Interviewer: The target is small ribosomal subunit protein uS11, from Bacteria candidate phyla.

Target sequence: MAKVVKKKKTIQEAAKAIISVHSSFNNTIITIADENGNNLAWSSAGSNGFKGTKKSTPYAAQITMKKALDNALAYNIKEAKVRVAGVGAGRESAVRAIGGTGIKVTNIKDITPVPHNGCRQKKTRRV

Starting nanobody, numbered sequentially along the chain: QVQLQESGGGLVQAGGSLRLSCAVSGSVSRIYMVGWYRQAPGKQREFVASITDDGSTNYRDSVKGRFTISRDNAKNTVYLQMNSLKPEDTAVYYCNALVRLRGSSGDAYDYWGQGTQVTVSS

In silico complex, binder last:
Amino acid sequence: MAKVVKKKKTIQEAAKAIISVHSSFNNTIITIADENGNNLAWSSAGSNGFKGTKKSTPYAAQITMKKALDNALAYNIKEAKVRVAGVGAGRESAVRAIGGTGIKVTNIKDITPVPHNGCRQKKTRRV
Amino acid sequence: QVQLQESGGGLVQAGGSLRLSCAVSGSVSRIYMVGWYRQAPGKQREFVASITDDGSTNYRDSVKGRFTISRDNAKNTVYLQMNSLKPEDTAVYYCNALVRLRGSSGDAYDYWGQGTQVTVSS
């Protein structure tokens, strides 16, 4: 008699998610978390077989996002906030891949760290 | 500063058609995605259809085959062609657009229109 009282489950679906895209010269890493910070899924360009600088290309980012979203299918995500960090060659391709799934993207924020005192920072590549 | 203006709603008999328009205006450098949502009285707002800037589309299962979303990039306008309308389609229809403002650092935010009423009589 597991349900003598009508209790709601505390963890079921993650209708709202935070999708983080972290790009470097050598990799693209995509994580999907709920609003409480619990990890739901992830993928990386390396784990999808990309090598070297090809791990930061627009194509690698697209594939990595599709895989991360496939790994999260069971959570029935309806909307997401997107955070992007690092060099941005694949950022728009990753966001576009989300759009093809029907998930509503409510914002995109660039969270790339910025030096305070003008110290030389890592070179930024633009698409 | 960004304005979304829906139009094309109205009263129509079951089986009829309407075409909704969502015009995006303001200081916009990029529109990543536009979607249509609807809300019937006493119900939660629900997804209807979306289109990305590269033309990829998605539809709620209950409207697939009856509704078509399209985009005119030259006019920054997105359309929802609604065919074979049913009384269950009666709702206020809202557009939502994910927009990067001109002069921003690359951040984007979503914006909502004020909605247009669609009423389908039986």
């Amino acid at each position: 008699m597991a349900k003598v009282v009508k209790k709601k489950k505390t963890i079921q679906e993650a209708a709202k998610a935070i999708i983080s895209v972290h790009s470097s010269f050598n990799n693209t890493i995509i994580t999907i978390a709920d609003e409480n910070g619990n990890n739901l899924a992830w993928s990386s360009a390396g784990s999808n077989g990309f090598k070297g600088t090809k791990k930061s290309t627009p194509y690698a980012a697209q594939i990595t996002m599709k895989k991360a979203l496939d790994n999260a299918l069971a959570y029935n995500i309806k909307e997401a906030k997107v955070r992007v960090a690092g060099v941005g060659a694949g950022r728009e391709s990753a966001v576009r891949a989300i759009g093809g799934t029907g998930i509503k993207v409510t914002n995109i924020k660039d969270i790339t760290p910025v030096p305070h005192n003008g110290c030389r920072q890592k070179k930024t590549r633009r698409v | 500063q960004v304005q979304l203006q829906e139009s094309g709603g109205g009263l129509v008999q079951a089986g009829g058609s309407l075409r909704l328009s969502c015009a995006v205006s303001g200081s916009v450098s990029r529109i990543y995605m536009v979607g249509w949502y609807r809300q019937a009285p006493g119900k939660q707002r629900e997804f209807v259809a979306s289109i990305t800037d590269d033309g990829s589309t998605n539809y709620r299962d209950s409207v697939k085959g009856r509704f078509t979303i399209s985009r005119d990039n030259a006019k920054n306008t997105v359309y929802l062609q609604m065919n074979s309308l049913k009384p269950e389609d009666t709702a206020v229809y809202y557009c939502n657009a994910l927009v990067r403002l001109r002069g921003s650092s690359g951040d984007a935010y979503d914006y909502w229109g004020q909605g247009t009423q669609v009423t389908v009589s039986s």

Designer: All structures and binding outcomes here are computer predictions, not measurements.

Interviewer: What happens with N96→R and D107→P, both in the binder's CDR3?

Designer: The variant ranks far lower, with no reliable pose. N96 lay against target K104, while D107 touched target K109 and hydrogen-bonded to target D110's backbone. Arginine may repel the lysine, and proline may distort the loop. The starting design remains the template, the best so far on which each round builds.

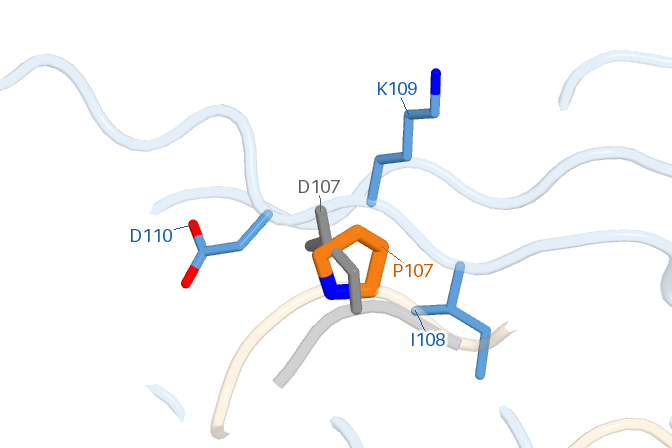
D107→P near target I108, K109 and D110, overlaid on the earlier pose, with the old side chain gray, the new orange and the target blue. Dashes in these pictures mark polar contacts in a single prediction; the text goes by what most predictions agree on, which may be fewer bonds.

Interviewer: And R30→H in CDR1, with D107→N?

Designer: That ranks higher and becomes the template. H30 gives up the salt bridge to target E92, but also removes a positive charge near target R96. N107 keeps the aspartate's contacts without bringing negative charge toward target D110. Either relief could explain the gain.

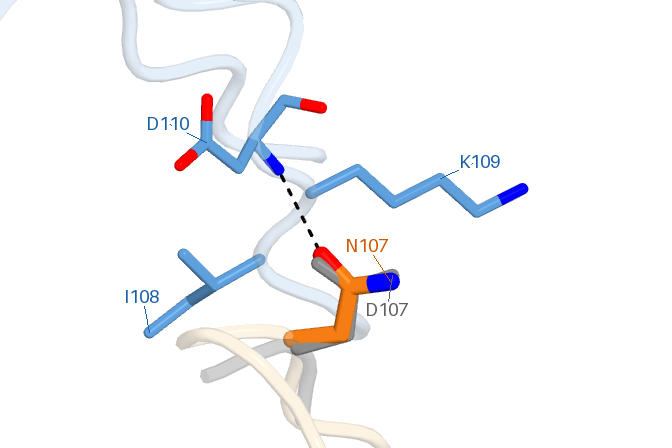
D107→N beside target I108, K109 and D110.

Interviewer: What about N96→Q, S105→H and A108→Y, all in CDR3?

Designer: They rank far lower, leaving the pose uncertain. N96 met target K104, S105 grazed target D110, and A108 paired backbone to backbone with target I108. Every replacement adds bulk, which might disrupt that pairing.

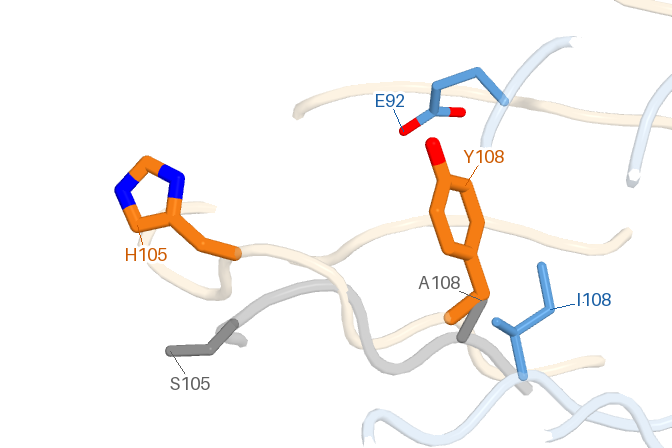
A108→Y and S105→H overlaid on the earlier pose, with target E92 and I108.

Interviewer: How do Y32→H in CDR1, D53→P in CDR2 and S105→G fare?

Designer: Far lower, without a dependable pose. Y32 hydrogen-bonded to target E92 and touched target I108, and D53 formed a salt bridge with target R96. Histidine offers a smaller ring, proline cannot pair charges, and glycine may loosen CDR3.

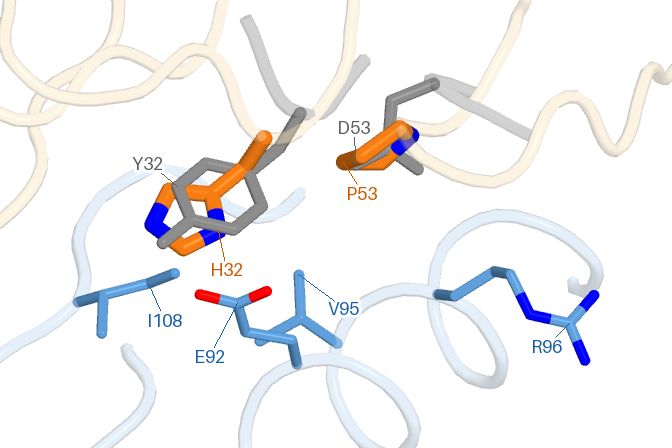
Y32→H and D53→P near target E92, V95, R96 and I108.

Interviewer: Take D54→E in CDR2 and R100→S in CDR3.

Designer: The pair ranks lower. E54 adds a salt bridge to target R96, which D54 only touches in this template. But S100 loses the bridge to target E92, and binder N96 slips off target K104. Those losses may outweigh the new bridge.

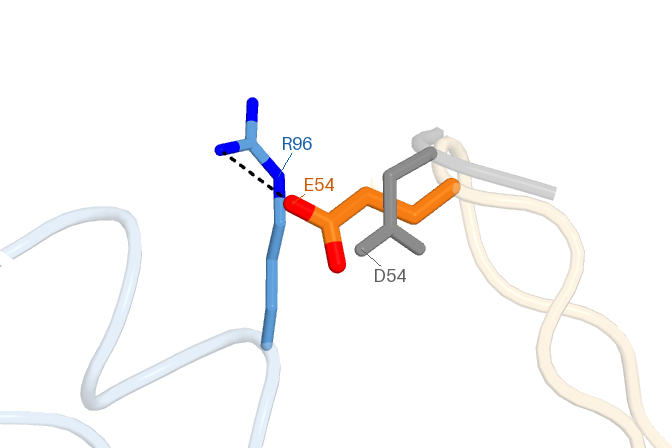
D54→E beside target R96.

Interviewer: What do Y32→F, T52→Y in CDR2 and A108→M give?

Designer: A higher rank, and all are carried forward. F32 loses the hydrogen bond to target E92 but extends its packing to V95 and R96 on the target's helix. Y52 covers target R96 as well as G99, and M108 preserves the backbone pairing with target I108. Nearby, binder M33 leaves target G99, and binder N96 gains a hydrogen bond to target K104. Broader nonpolar contact plausibly helps, though no single replacement can take the credit.

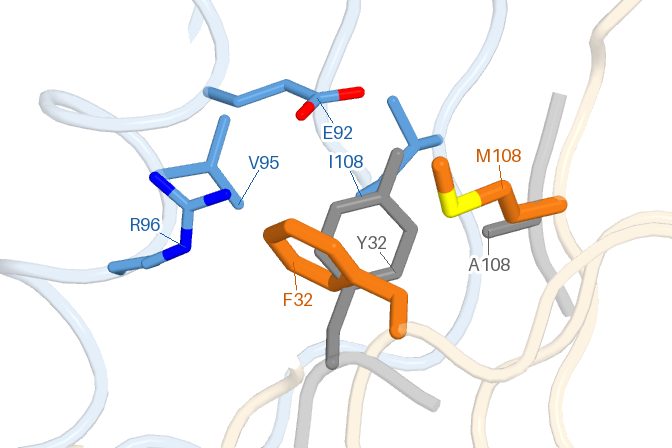
Y32→F and A108→M among target E92, V95, R96 and I108.

Interviewer: Next, F32→Y with Y109→R and D110→S in CDR3?

Designer: The ranking falls far lower, and no convincing pose emerges. Y109 rested on target N107, while binder D110 bridged to target K104 and paired with target T106's backbone. Arginine may be unwelcome beside this lysine-bearing strand, and the tyrosine's hydroxyl may disturb the packing at 32.

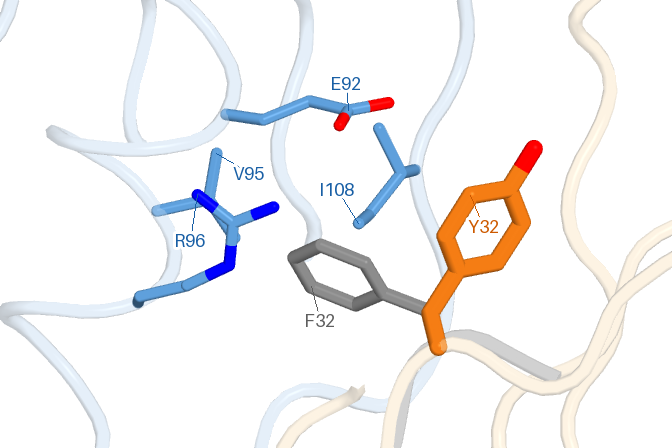
F32→Y overlaid on the earlier pose, with target E92, V95, R96 and I108.

Interviewer: And H30→R together with D110→A?

Designer: This ranks higher, giving a new template. R30 regains its bridge to target E92, despite nearby R96. A110 loses the bridge to target K104 but keeps the backbone pairing with target T106, so that charge pair appears dispensable. Framework F47 now reaches target G102, and binder N58 hydrogen-bonds to target G100's backbone. Since gains accompany both directions of the swap at 30, its own effect is unresolved.

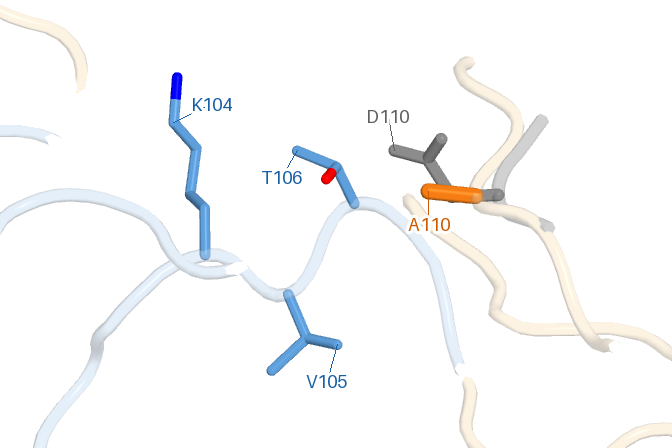
D110→A beside target K104, V105 and T106.

Interviewer: What of N58→E in CDR2, N107→D and M108→Y?

Designer: They rank far lower, with no trustworthy placement. Glutamate cannot donate a side-chain hydrogen bond to target G100's backbone as asparagine can. D107 returns negative charge near target D110, and Y108 may crowd target I108.

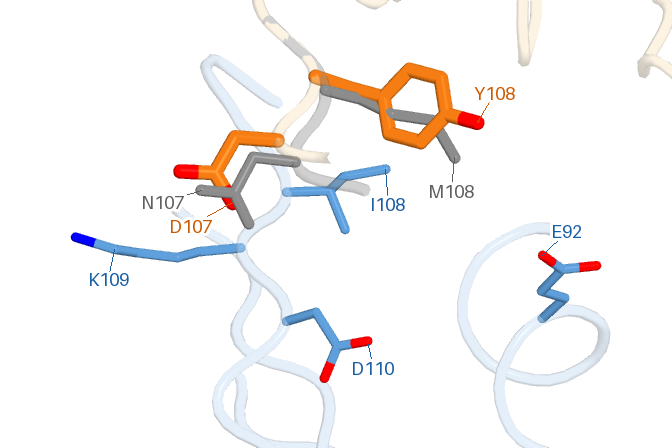
N107→D and M108→Y near target E92, I108, K109 and D110.

Interviewer: Suppose CDR3 takes L98→F and Y109→R?

Designer: That design ranks far lower and lacks a clear pose. L98 nestled against target V105, and Y109 against target N107. Phenylalanine may fit the leucine's space poorly, while arginine trades a flat ring for a charge.

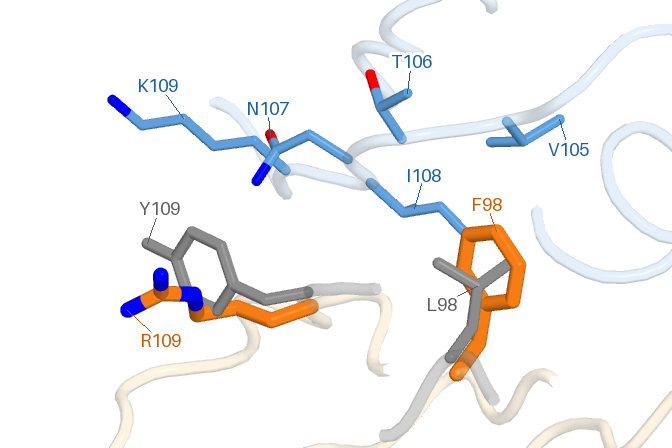
L98→F and Y109→R along target V105 through K109.

Interviewer: How about D53→Q and M108→F?

Designer: Far lower, although a pose survives. Q53 loses the salt bridge to target R96 and only brushes target E92. F108 retains the methionine's contacts with target I108. Binder N58 loses its hydrogen bond, and framework R45 nears the like-charged target K104. The missing bridge is a plausible cause.

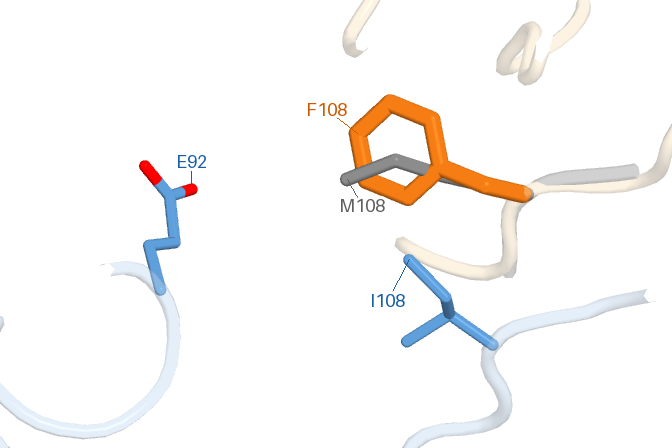
M108→F beside target E92 and I108.

Interviewer: And F32→Y with Y52→F?

Designer: The result ranks far lower, its pose unresolved. F32 lay on target V95, R96 and I108, and Y52 on target R96 and G99. One ring gains a hydroxyl and the other loses one. Burying a polar group at 32 could be costly, but the old contacts don't explain so large a fall.

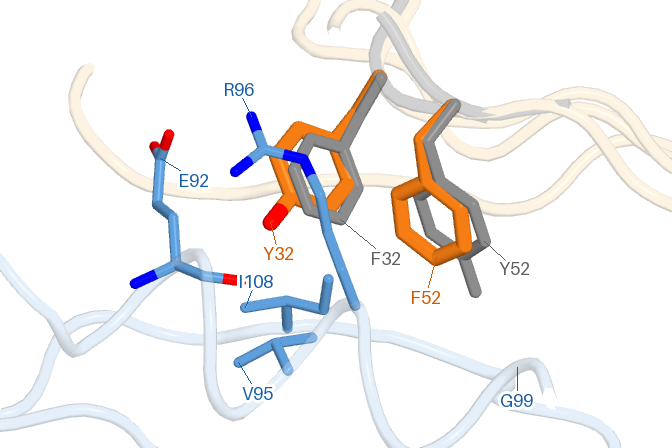
F32→Y and Y52→F overlaid on the earlier pose, with target E92, V95, R96, G99 and I108.

Interviewer: What comes of D54→Y and L98→N?

Designer: A far lower rank, and no credible pose. Tyrosine cannot maintain the salt bridge D54 now makes with target R96, and asparagine puts a polar group against nonpolar target V105. Either could hurt.

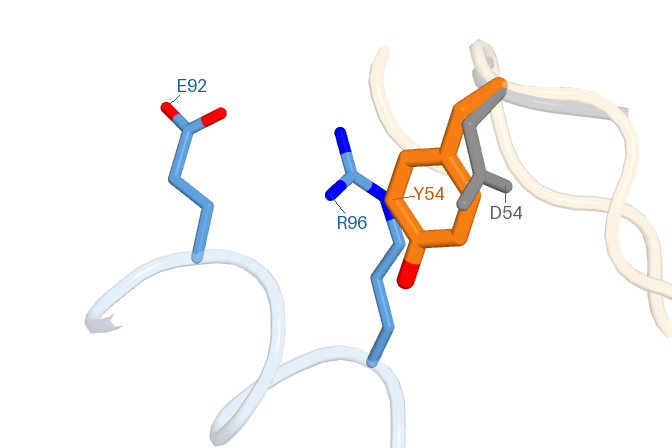
D54→Y overlaid on the earlier pose, near target E92 and R96.

Interviewer: And R30→H alongside L98→N?

Designer: These rank far lower too, with the placement uncertain. Histidine gives up the arginine's bridge to target E92, but earlier templates tolerated it. I therefore suspect the loss of leucine against target V105.

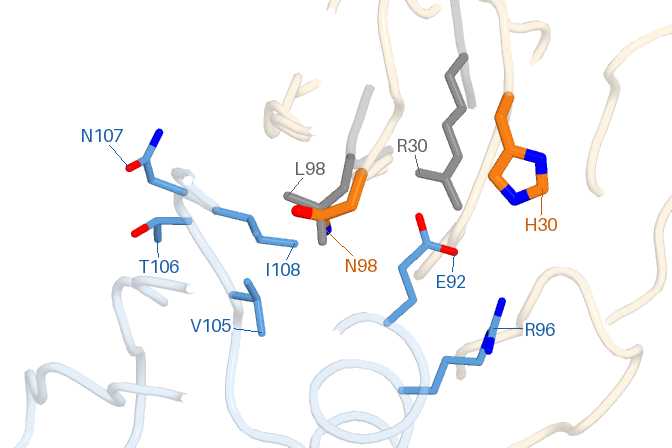
L98→N and R30→H with target E92, R96 and V105 through I108.

Interviewer: Where do D53→S and M108→Y land?

Designer: Far lower, while still holding a pose. S53 loses the bridge to target R96 and just skims target E92, whereas Y108 keeps the backbone pairing with target I108. As with Q53, losing the acid may be to blame, but both variants also carry a ring at 108.

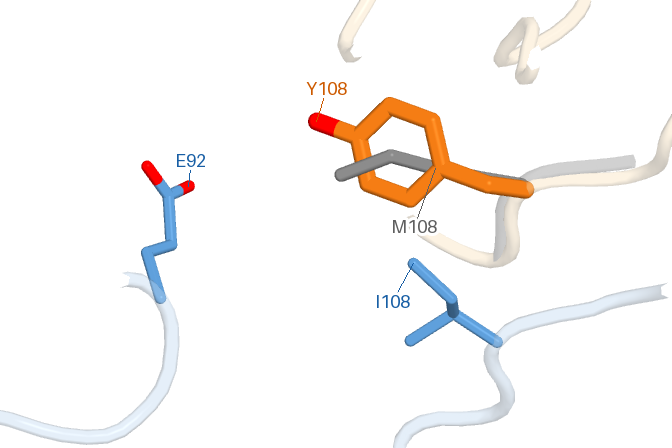
M108→Y beside target E92 and I108.

Interviewer: What about F32→Y and N107→D?

Designer: The combination ranks far lower and yields no firm pose. It adds a hydroxyl near target V95 and I108, and an acid near target D110. The starting design held a pose with both residues, so any penalty probably depends on the surrounding replacements.

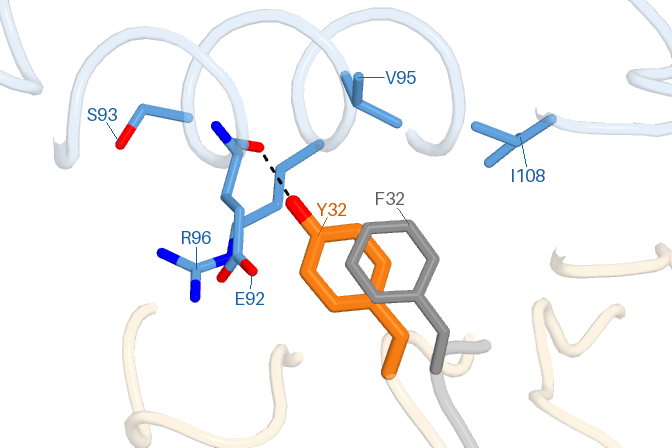
F32→Y among target E92, S93, V95, R96 and I108.

Interviewer: Which design is best overall?

Designer: The template from round eight, which carries Y32→F, T52→Y, D107→N, A108→M and D110→A. It ranks far higher than the start, with a confidently predicted interface.

Final sequence: QVQLQESGGGLVQAGGSLRLSCAVSGSVSRIFMVGWYRQAPGKQREFVASIYDDGSTNYRDSVKGRFTISRDNAKNTVYLQMNSLKPEDTAVYYCNALVRLRGSSGNMYAYWGQGTQVTVSS

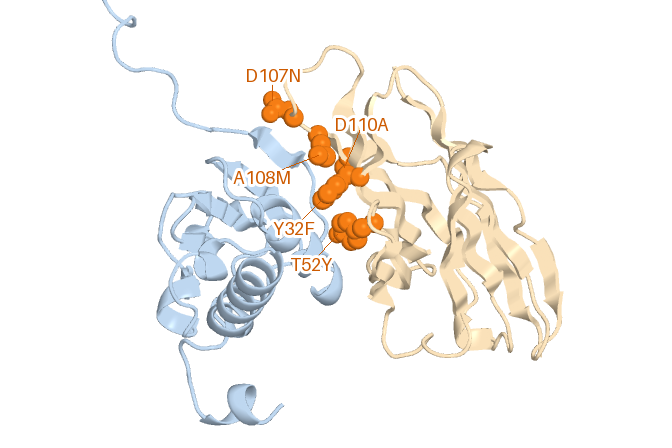
The whole final complex, with the target pale blue, the binder pale orange and side chains that differ from the start as orange spheres.

Interviewer: What does this target want from a binder?

Designer: Against the target's helix, the predictions favor phenylalanine at binder position 32, tyrosine at 52, and acids at 53 and 54 facing target R96. Binder R30 pairs with target E92, and N58 bonds to the backbone at target G100.

Along the target's strand and adjoining loop, they favor backbone pairing through binder M108 and A110, neutral asparagine at 107, leucine at 98 and tyrosine at 109, with framework Y37 and W112 against target K104.

They disfavor losing the acid at 53, replacing L98 or R100, enlarging N96, restoring tyrosine at 32 or aspartate at 107, and placing rings at 108 or arginine at 109. Every round changes several residues together, so each preference remains an inference.